A phenylalanine sits on a loop of this target, a Nudix hydrolase domain-containing protein from Verrucomicrobiota. Our starting minibinder has 73 residues and lays its helices against that loop and the nearby strands. All structures here are computed, and all outcomes are judged from those modelled interfaces, with nothing measured.

Target: MALPSTSPPPNTPKRIRPVISCLLKHKDEILILKRSKLVGSFQGYWSCISGYMEKEEDPLETAYREVLEETRMPKEEISNHLLEGPFYSEAADVVFEAHWVLMETKIKRIVLDWEHEDCQWINSKKIPMEKVVPWLPTLIEYLLAKAEDI

Starting binder: MSRIEELLDRFGDSALELAGFAFLAEFDLEEAERFFNDLVRNWRESPENSKEMQEAIEFMREYLERARRRASQ

Each candidate makes substitutions in the reference, the best binder so far, and is compared with it.

## Candidate 1

Q: What does Met1→Gly + Phe35→Pro do to the starting binder?

A: It gives a predicted loss, with no reliable binding pose. Phe35, in helix 3, had rested against target Phe42, Tyr45, Val133 and Pro134, while Met1 had no lasting contact. Proline removes the ring and may distort the helix, though either substitution could contribute.

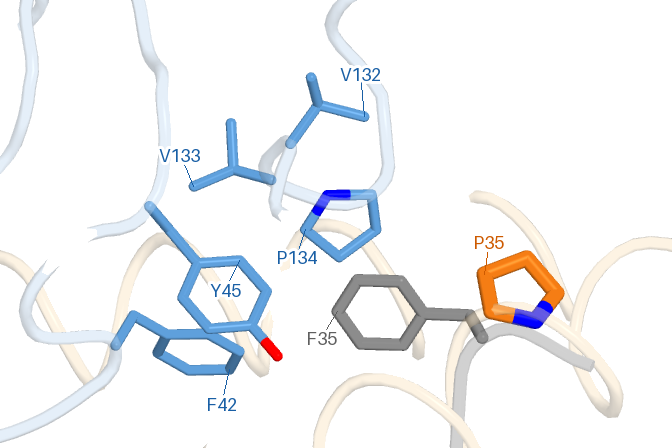
Phe35→Pro overlaid on the reference pose, with the old side chain gray, the new one orange, and target Phe42, Tyr45, Val133 and Pro134 blue. Only one of the repeated predictions is pictured each time, with dashes for its possible hydrogen bonds; the description keeps to bonds found in a majority of the models.

## Candidate 2

Q: How does Leu16→Pro + Ala22→Val fare in helix 2?

A: The predicted gain is large. Pro16 keeps leucine's contacts with target Val19 and Ser50 and adds Gly51. Ala22 only grazed target Ala91, whereas Val22 leans on Ser89. Binder Ala15 and Phe27 also reach target Tyr52 and Trp135. The helix may sit more snugly, but the credit can't be divided. Both substitutions enter the reference.

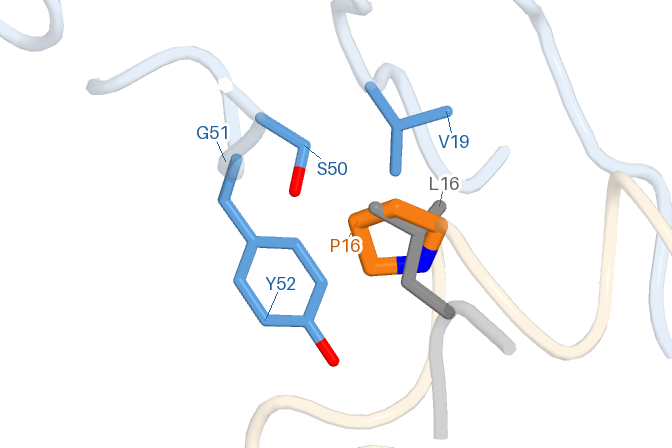
Leu16→Pro beside target Val19, Ser50, Gly51 and Tyr52.

## Candidate 3

Q: What about Arg3→Ile in helix 1?

A: A large predicted loss follows. Arg3 had no consistent partner, and isoleucine just brushes target Arg15. Binder Glu26 loses a hydrogen bond to target Ser89, but the contacts don't explain so large a drop.

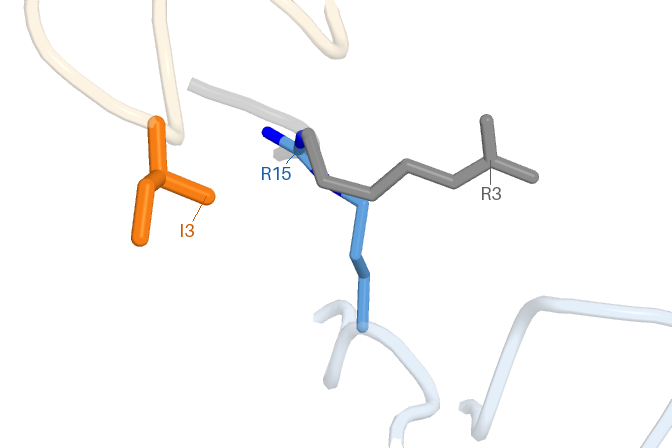
Arg3→Ile near target Arg15, with the old binder overlaid on the new pose.

## Candidate 4

Q: What happens with Phe35→Lys + Met60→Gly?

A: The result is a large predicted loss, and no pose can be trusted. Phe35 and helix 4's Met60 both touched target Phe42. A charge and a missing side chain probably make poor cover for that aromatic ring.

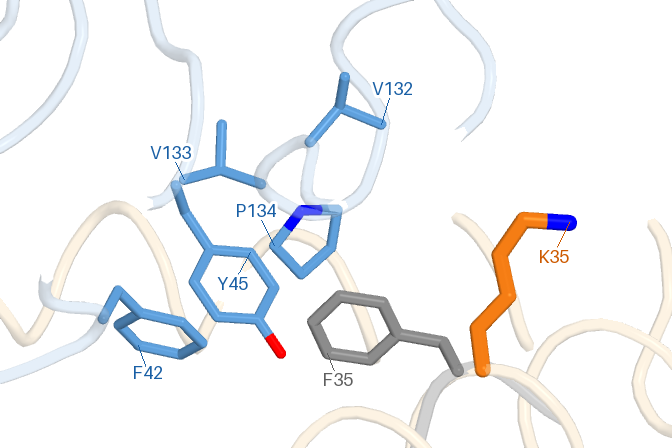
Phe35→Lys overlaid on the reference pose, near target Phe42, Tyr45 and Pro134.

## Candidate 5

Q: And Gly12→Pro, early in helix 2?

A: This brings a large predicted gain. Glycine's backbone hydrogen bond to target Tyr52 gives way to a faint touch. In helix 1 and just before it, however, binder Ile4 meets target Val94, Glu5 meets Asp93, and Ser2 hydrogen-bonds to Asp93. Proline's stiff backbone may help position that segment. This becomes the reference.

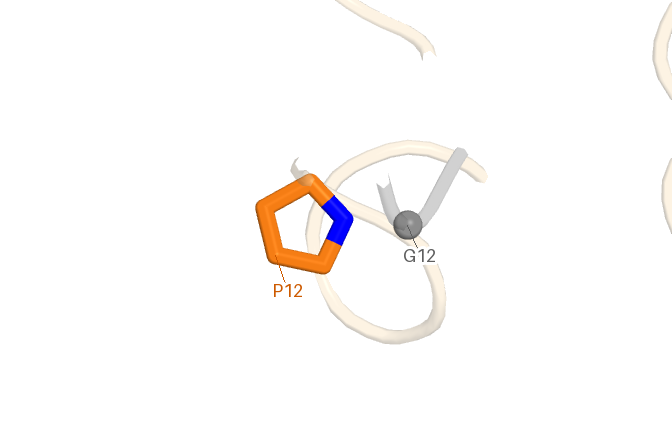
Gly12→Pro, with no target residue close enough to draw.

## Candidate 6

Q: What comes of Ile4→Leu + Met53→Gln?

A: The prediction hardly moves. Leu4 extends from target Val94 to Ala91 and Phe96. Gln53, in helix 4, trades packing on target Phe42 for hydrogen bonds to the backbone of that loop. Binder Phe23 loses target Phe87 and Tyr88, perhaps offsetting the additions.

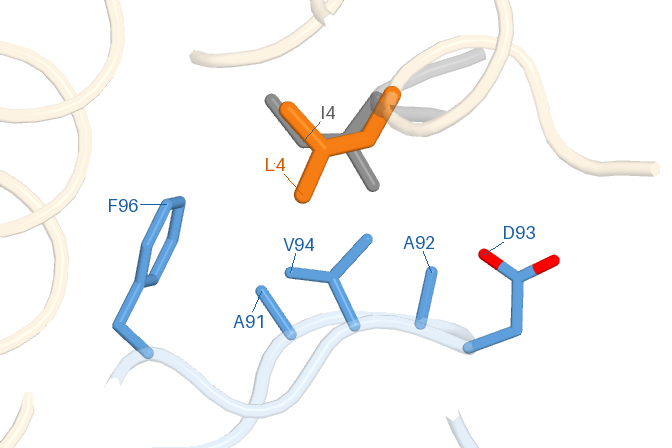
Ile4→Leu beside target Ala91, Val94 and Phe96.

## Candidate 7

Q: How does Asn42→Glu do in helix 3?

A: It comes out as a predicted loss. Glutamate keeps the hydrogen bond to target Tyr45 and adds a salt bridge to Lys131. Meanwhile, binder Glu17 and Phe21 shift from target Val133 and Pro134 toward Trp135. The new charge pair may not repay that rearrangement.

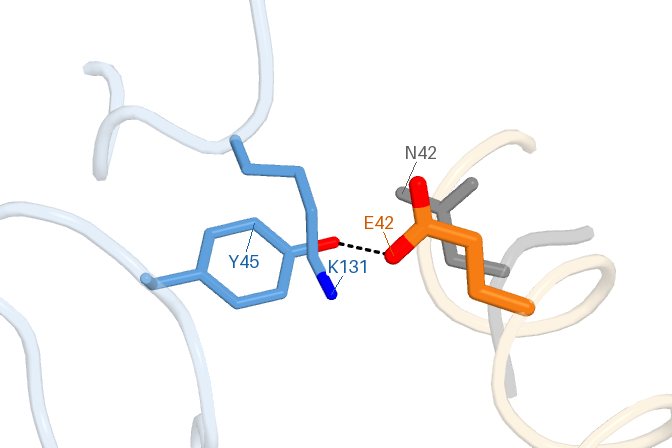
Asn42→Glu with target Tyr45 and Lys131.

## Candidate 8

Q: What is the effect of Ile4→Leu + Glu17→His?

A: The two designs are predicted to be about level. Leu4 again reaches target Ala91. His17, in helix 2, replaces the salt bridge to target Arg35 with a hydrogen bond and still touches Phe42 and Val133, suggesting that a negative charge is optional here.

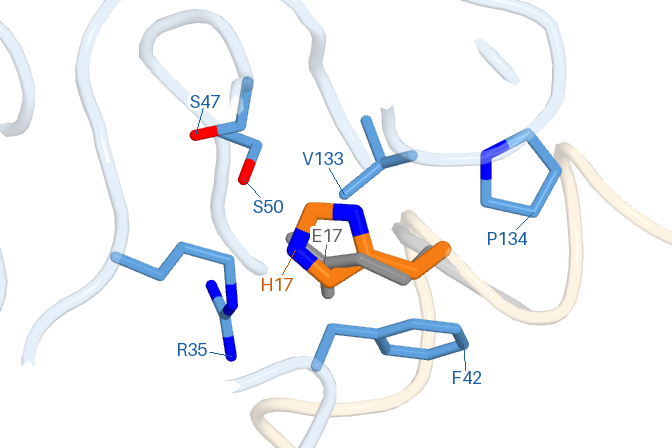
Glu17→His among target Arg35, Phe42 and Val133.

## Candidate 9

Q: What does Met53→Gln do alone?

A: There is no clear predicted change. Glutamine stays against target Ser41 and hydrogen-bonds to the backbone of Phe42 instead of packing on that residue. It looks like an even exchange.

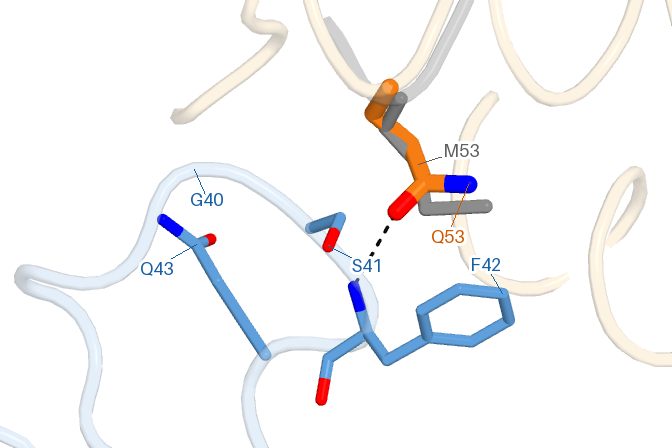
Met53→Gln beside target Gly40, Ser41, Phe42 and Gln43.

## Candidate 10

Q: How about Met1→Gln at the binder's tip?

A: We get a predicted loss. Methionine skimmed target Asp93, and glutamine finds no regular partner. Farther off, binder Glu17 and Phe21 lose target Val133 and Pro134. The local contacts don't show why.

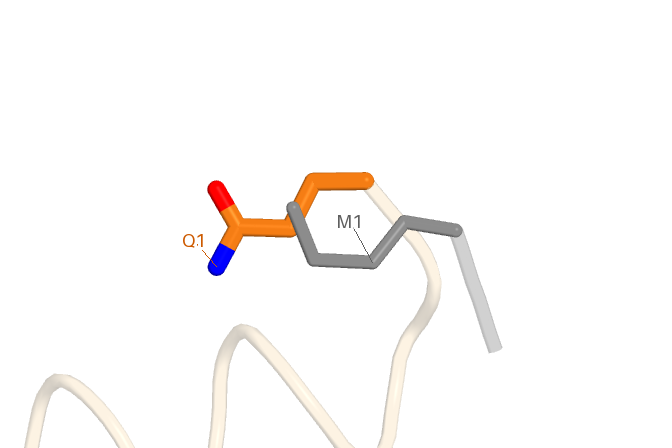
Met1→Gln, with the old binder overlaid on the new pose and no target residue close enough to draw.

## Candidate 11

Q: Where does Lys51→Gln in helix 4 leave things?

A: The prediction is essentially unchanged. Neither side chain holds on to the target, which probably explains the tolerance.

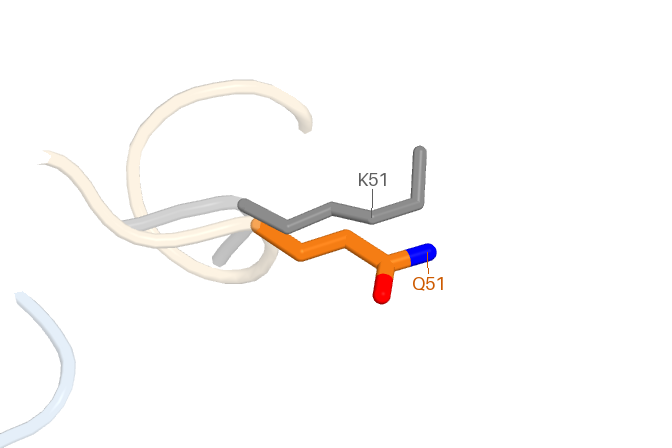
Lys51→Gln, with no target residue near enough to show.

## Candidate 12

Q: What follows from Leu24→Phe + Phe35→Val?

A: The pair suffers a large predicted loss. Position 24, in helix 2, moves from target Trp135 to Pro134. Val35 keeps target Pro134 but no longer reaches Phe42 or Tyr45. Valine may be too short, although its effect isn't isolated.

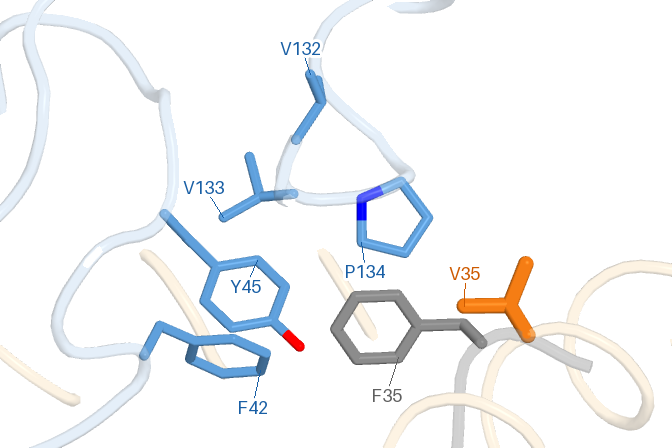
Phe35→Val facing target Phe42, Tyr45 and Pro134.

## Candidate 13

Q: And Phe27→His + Phe35→Val?

A: Here too the predicted loss is large. His27, in helix 2, leaves target Trp135 to lie along the target's first residues, hydrogen-bonding to the Leu3 backbone. Val35 again misses target Phe42 and Tyr45, making the shared substitution the likelier cause.

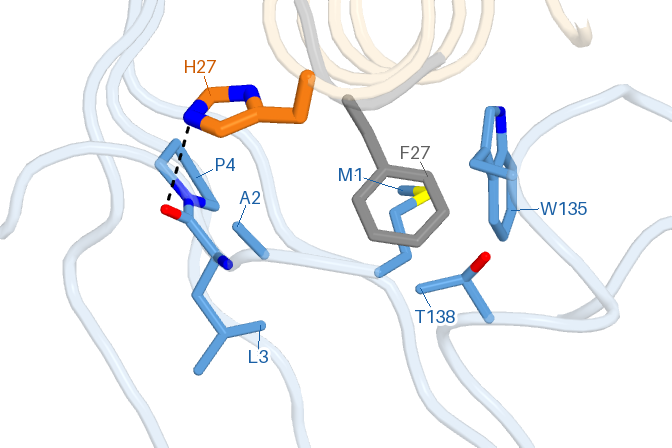
Phe27→His near target Met1, Ala2, Leu3, Pro4 and Trp135.

## Candidate 14

Q: What does Arg66→Glu do in helix 4?

A: Reversing this charge is neutral in the prediction. Neither residue keeps a target contact, and the interface looks the same.

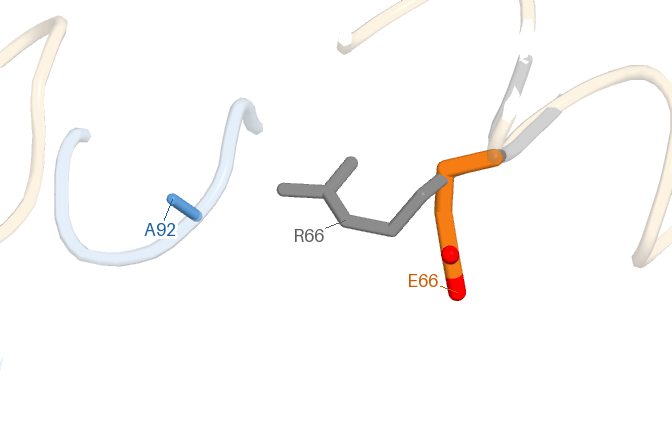
Arg66→Glu near target Ala92.

## Candidate 15

Q: How does Phe27→Glu compare?

A: It is a predicted tie. Glutamate lets go of target Met1 but still lies against Trp135, so an aromatic ring seems unnecessary at this position.

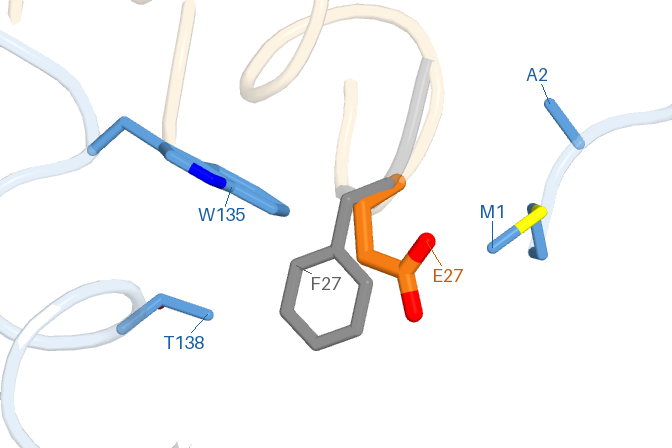
Phe27→Glu with target Met1 and Trp135.

## Candidate 16

Q: What happens with Glu5→Asp + Asp13→Glu?

A: Neither a gain nor a loss is predicted. Asp5, in helix 1, preserves the salt bridges to target Arg15 and Arg17. Glu13 escapes the like charge of target Glu115 but finds no partner. Both substitutions conserve charge, which may be why little changes.

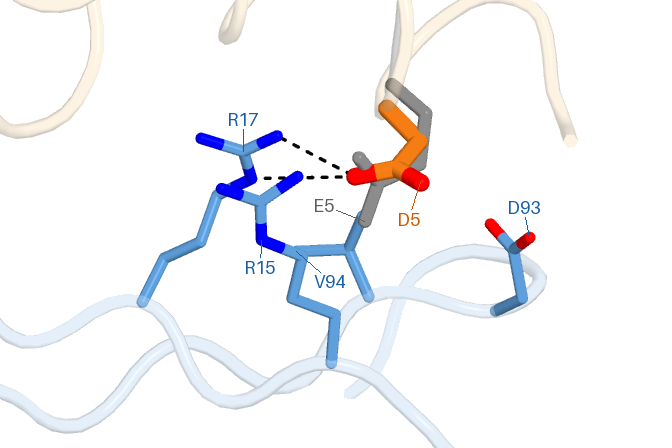
Glu5→Asp among target Arg15, Arg17, Asp93 and Val94.

## Candidate 17

Q: What about Ile4→Thr + Leu8→Ser?

A: A large loss is predicted. Ile4 rested on target Val94, and Leu8 on Arg17, Val94 and Phe96. Their replacements only graze target Arg15 and Arg17, respectively. Small polar side chains probably leave helix 1 without its hydrophobic footing.

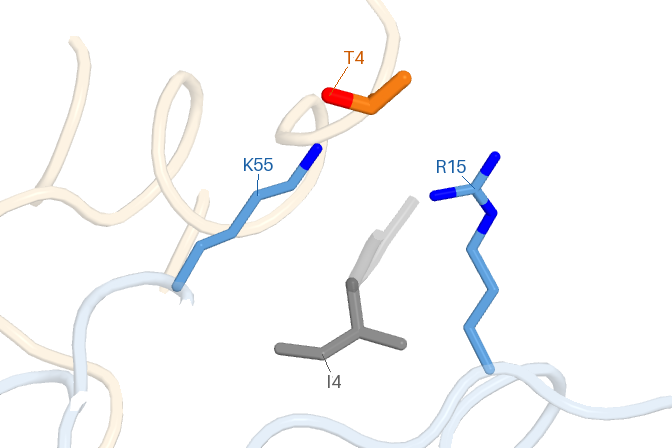
Ile4→Thr near target Arg15 and Lys55, with the old binder overlaid on the new pose.

## Candidate 18

Q: How does Pro12→Met + Ala15→Ser turn out?

A: It produces a large predicted loss. Met12 reaches target Arg17 and Val94 and hydrogen-bonds through its backbone to Tyr52. Ser15 leaves target Tyr52 for a hydrogen bond to Ser41. Binder Ser2 and Ile4 lose the contacts that arrived with Pro12, which fits a positioning role for proline, though Ser15 may share the blame.

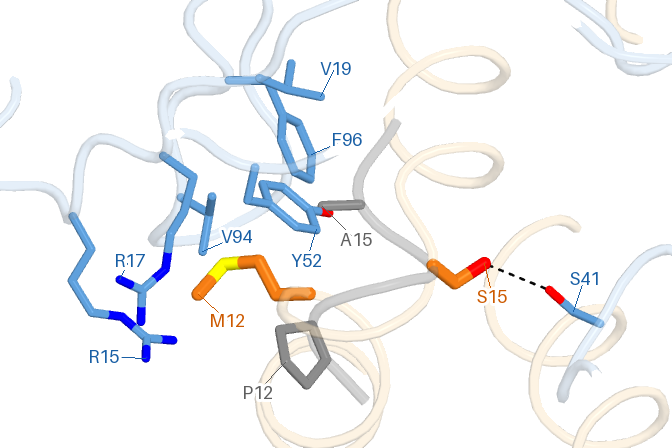
Pro12→Met + Ala15→Ser with target Arg17, Ser41, Tyr52 and Val94.

## Candidate 19

Q: What is the result of Glu5→Arg + Phe35→Leu?

A: The outcome is a large predicted loss. Arg5 pairs with target Asp93, but gives up the salt bridges to Arg15 and Arg17 and sits near Arg15's like charge. Leu35 retains only target Pro134. Either substitution could be responsible.

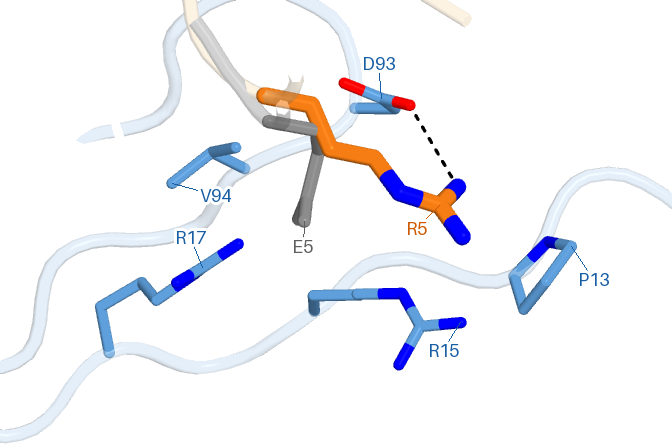
Glu5→Arg among target Arg15, Arg17, Asp93 and Val94.

## What the target wants

The best design is candidate 5, carrying Gly12→Pro + Leu16→Pro + Ala22→Val. It shows a large predicted gain over the start, with a confidently modelled interface.

Final binder: MSRIEELLDRFPDSAPELAGFVFLAEFDLEEAERFFNDLVRNWRESPENSKEMQEAIEFMREYLERARRRASQ

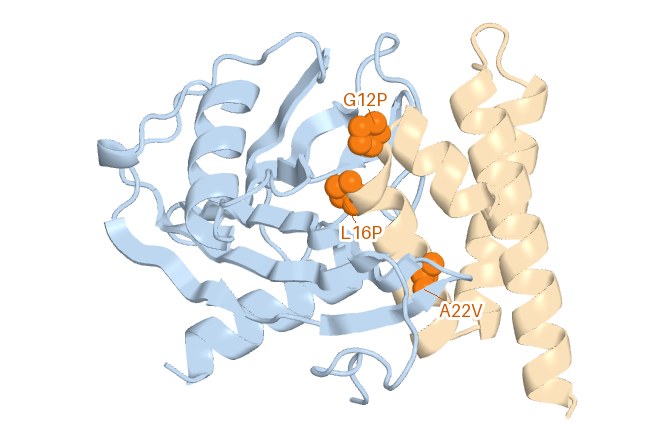
The final complex, with the target pale blue, the binder pale orange, and side chains that differ from the start as orange spheres.

The predictions favor proline at binder position 12, together with the Pro16 and Val22 pair. They also favor keeping Phe35 against target Phe42, Tyr45 and Pro134: every candidate replacing it loses, though each carries a second substitution. Helix 1 appears to need sizeable hydrophobic side chains at positions 4 and 8, facing target Val94 and Phe96, and an acid at position 5 for target Arg15 and Arg17.

Binder positions 17, 27, 51, 53 and 66 tolerate the polar replacements tried, apart from His27, which appears only in a losing pair. The predictions argue against shrinking the hydrophobic anchors, and against Asn42→Glu despite its added salt bridge. They also favor leaving binder Met1 and Arg3 alone, even though those residues make little contact with the target.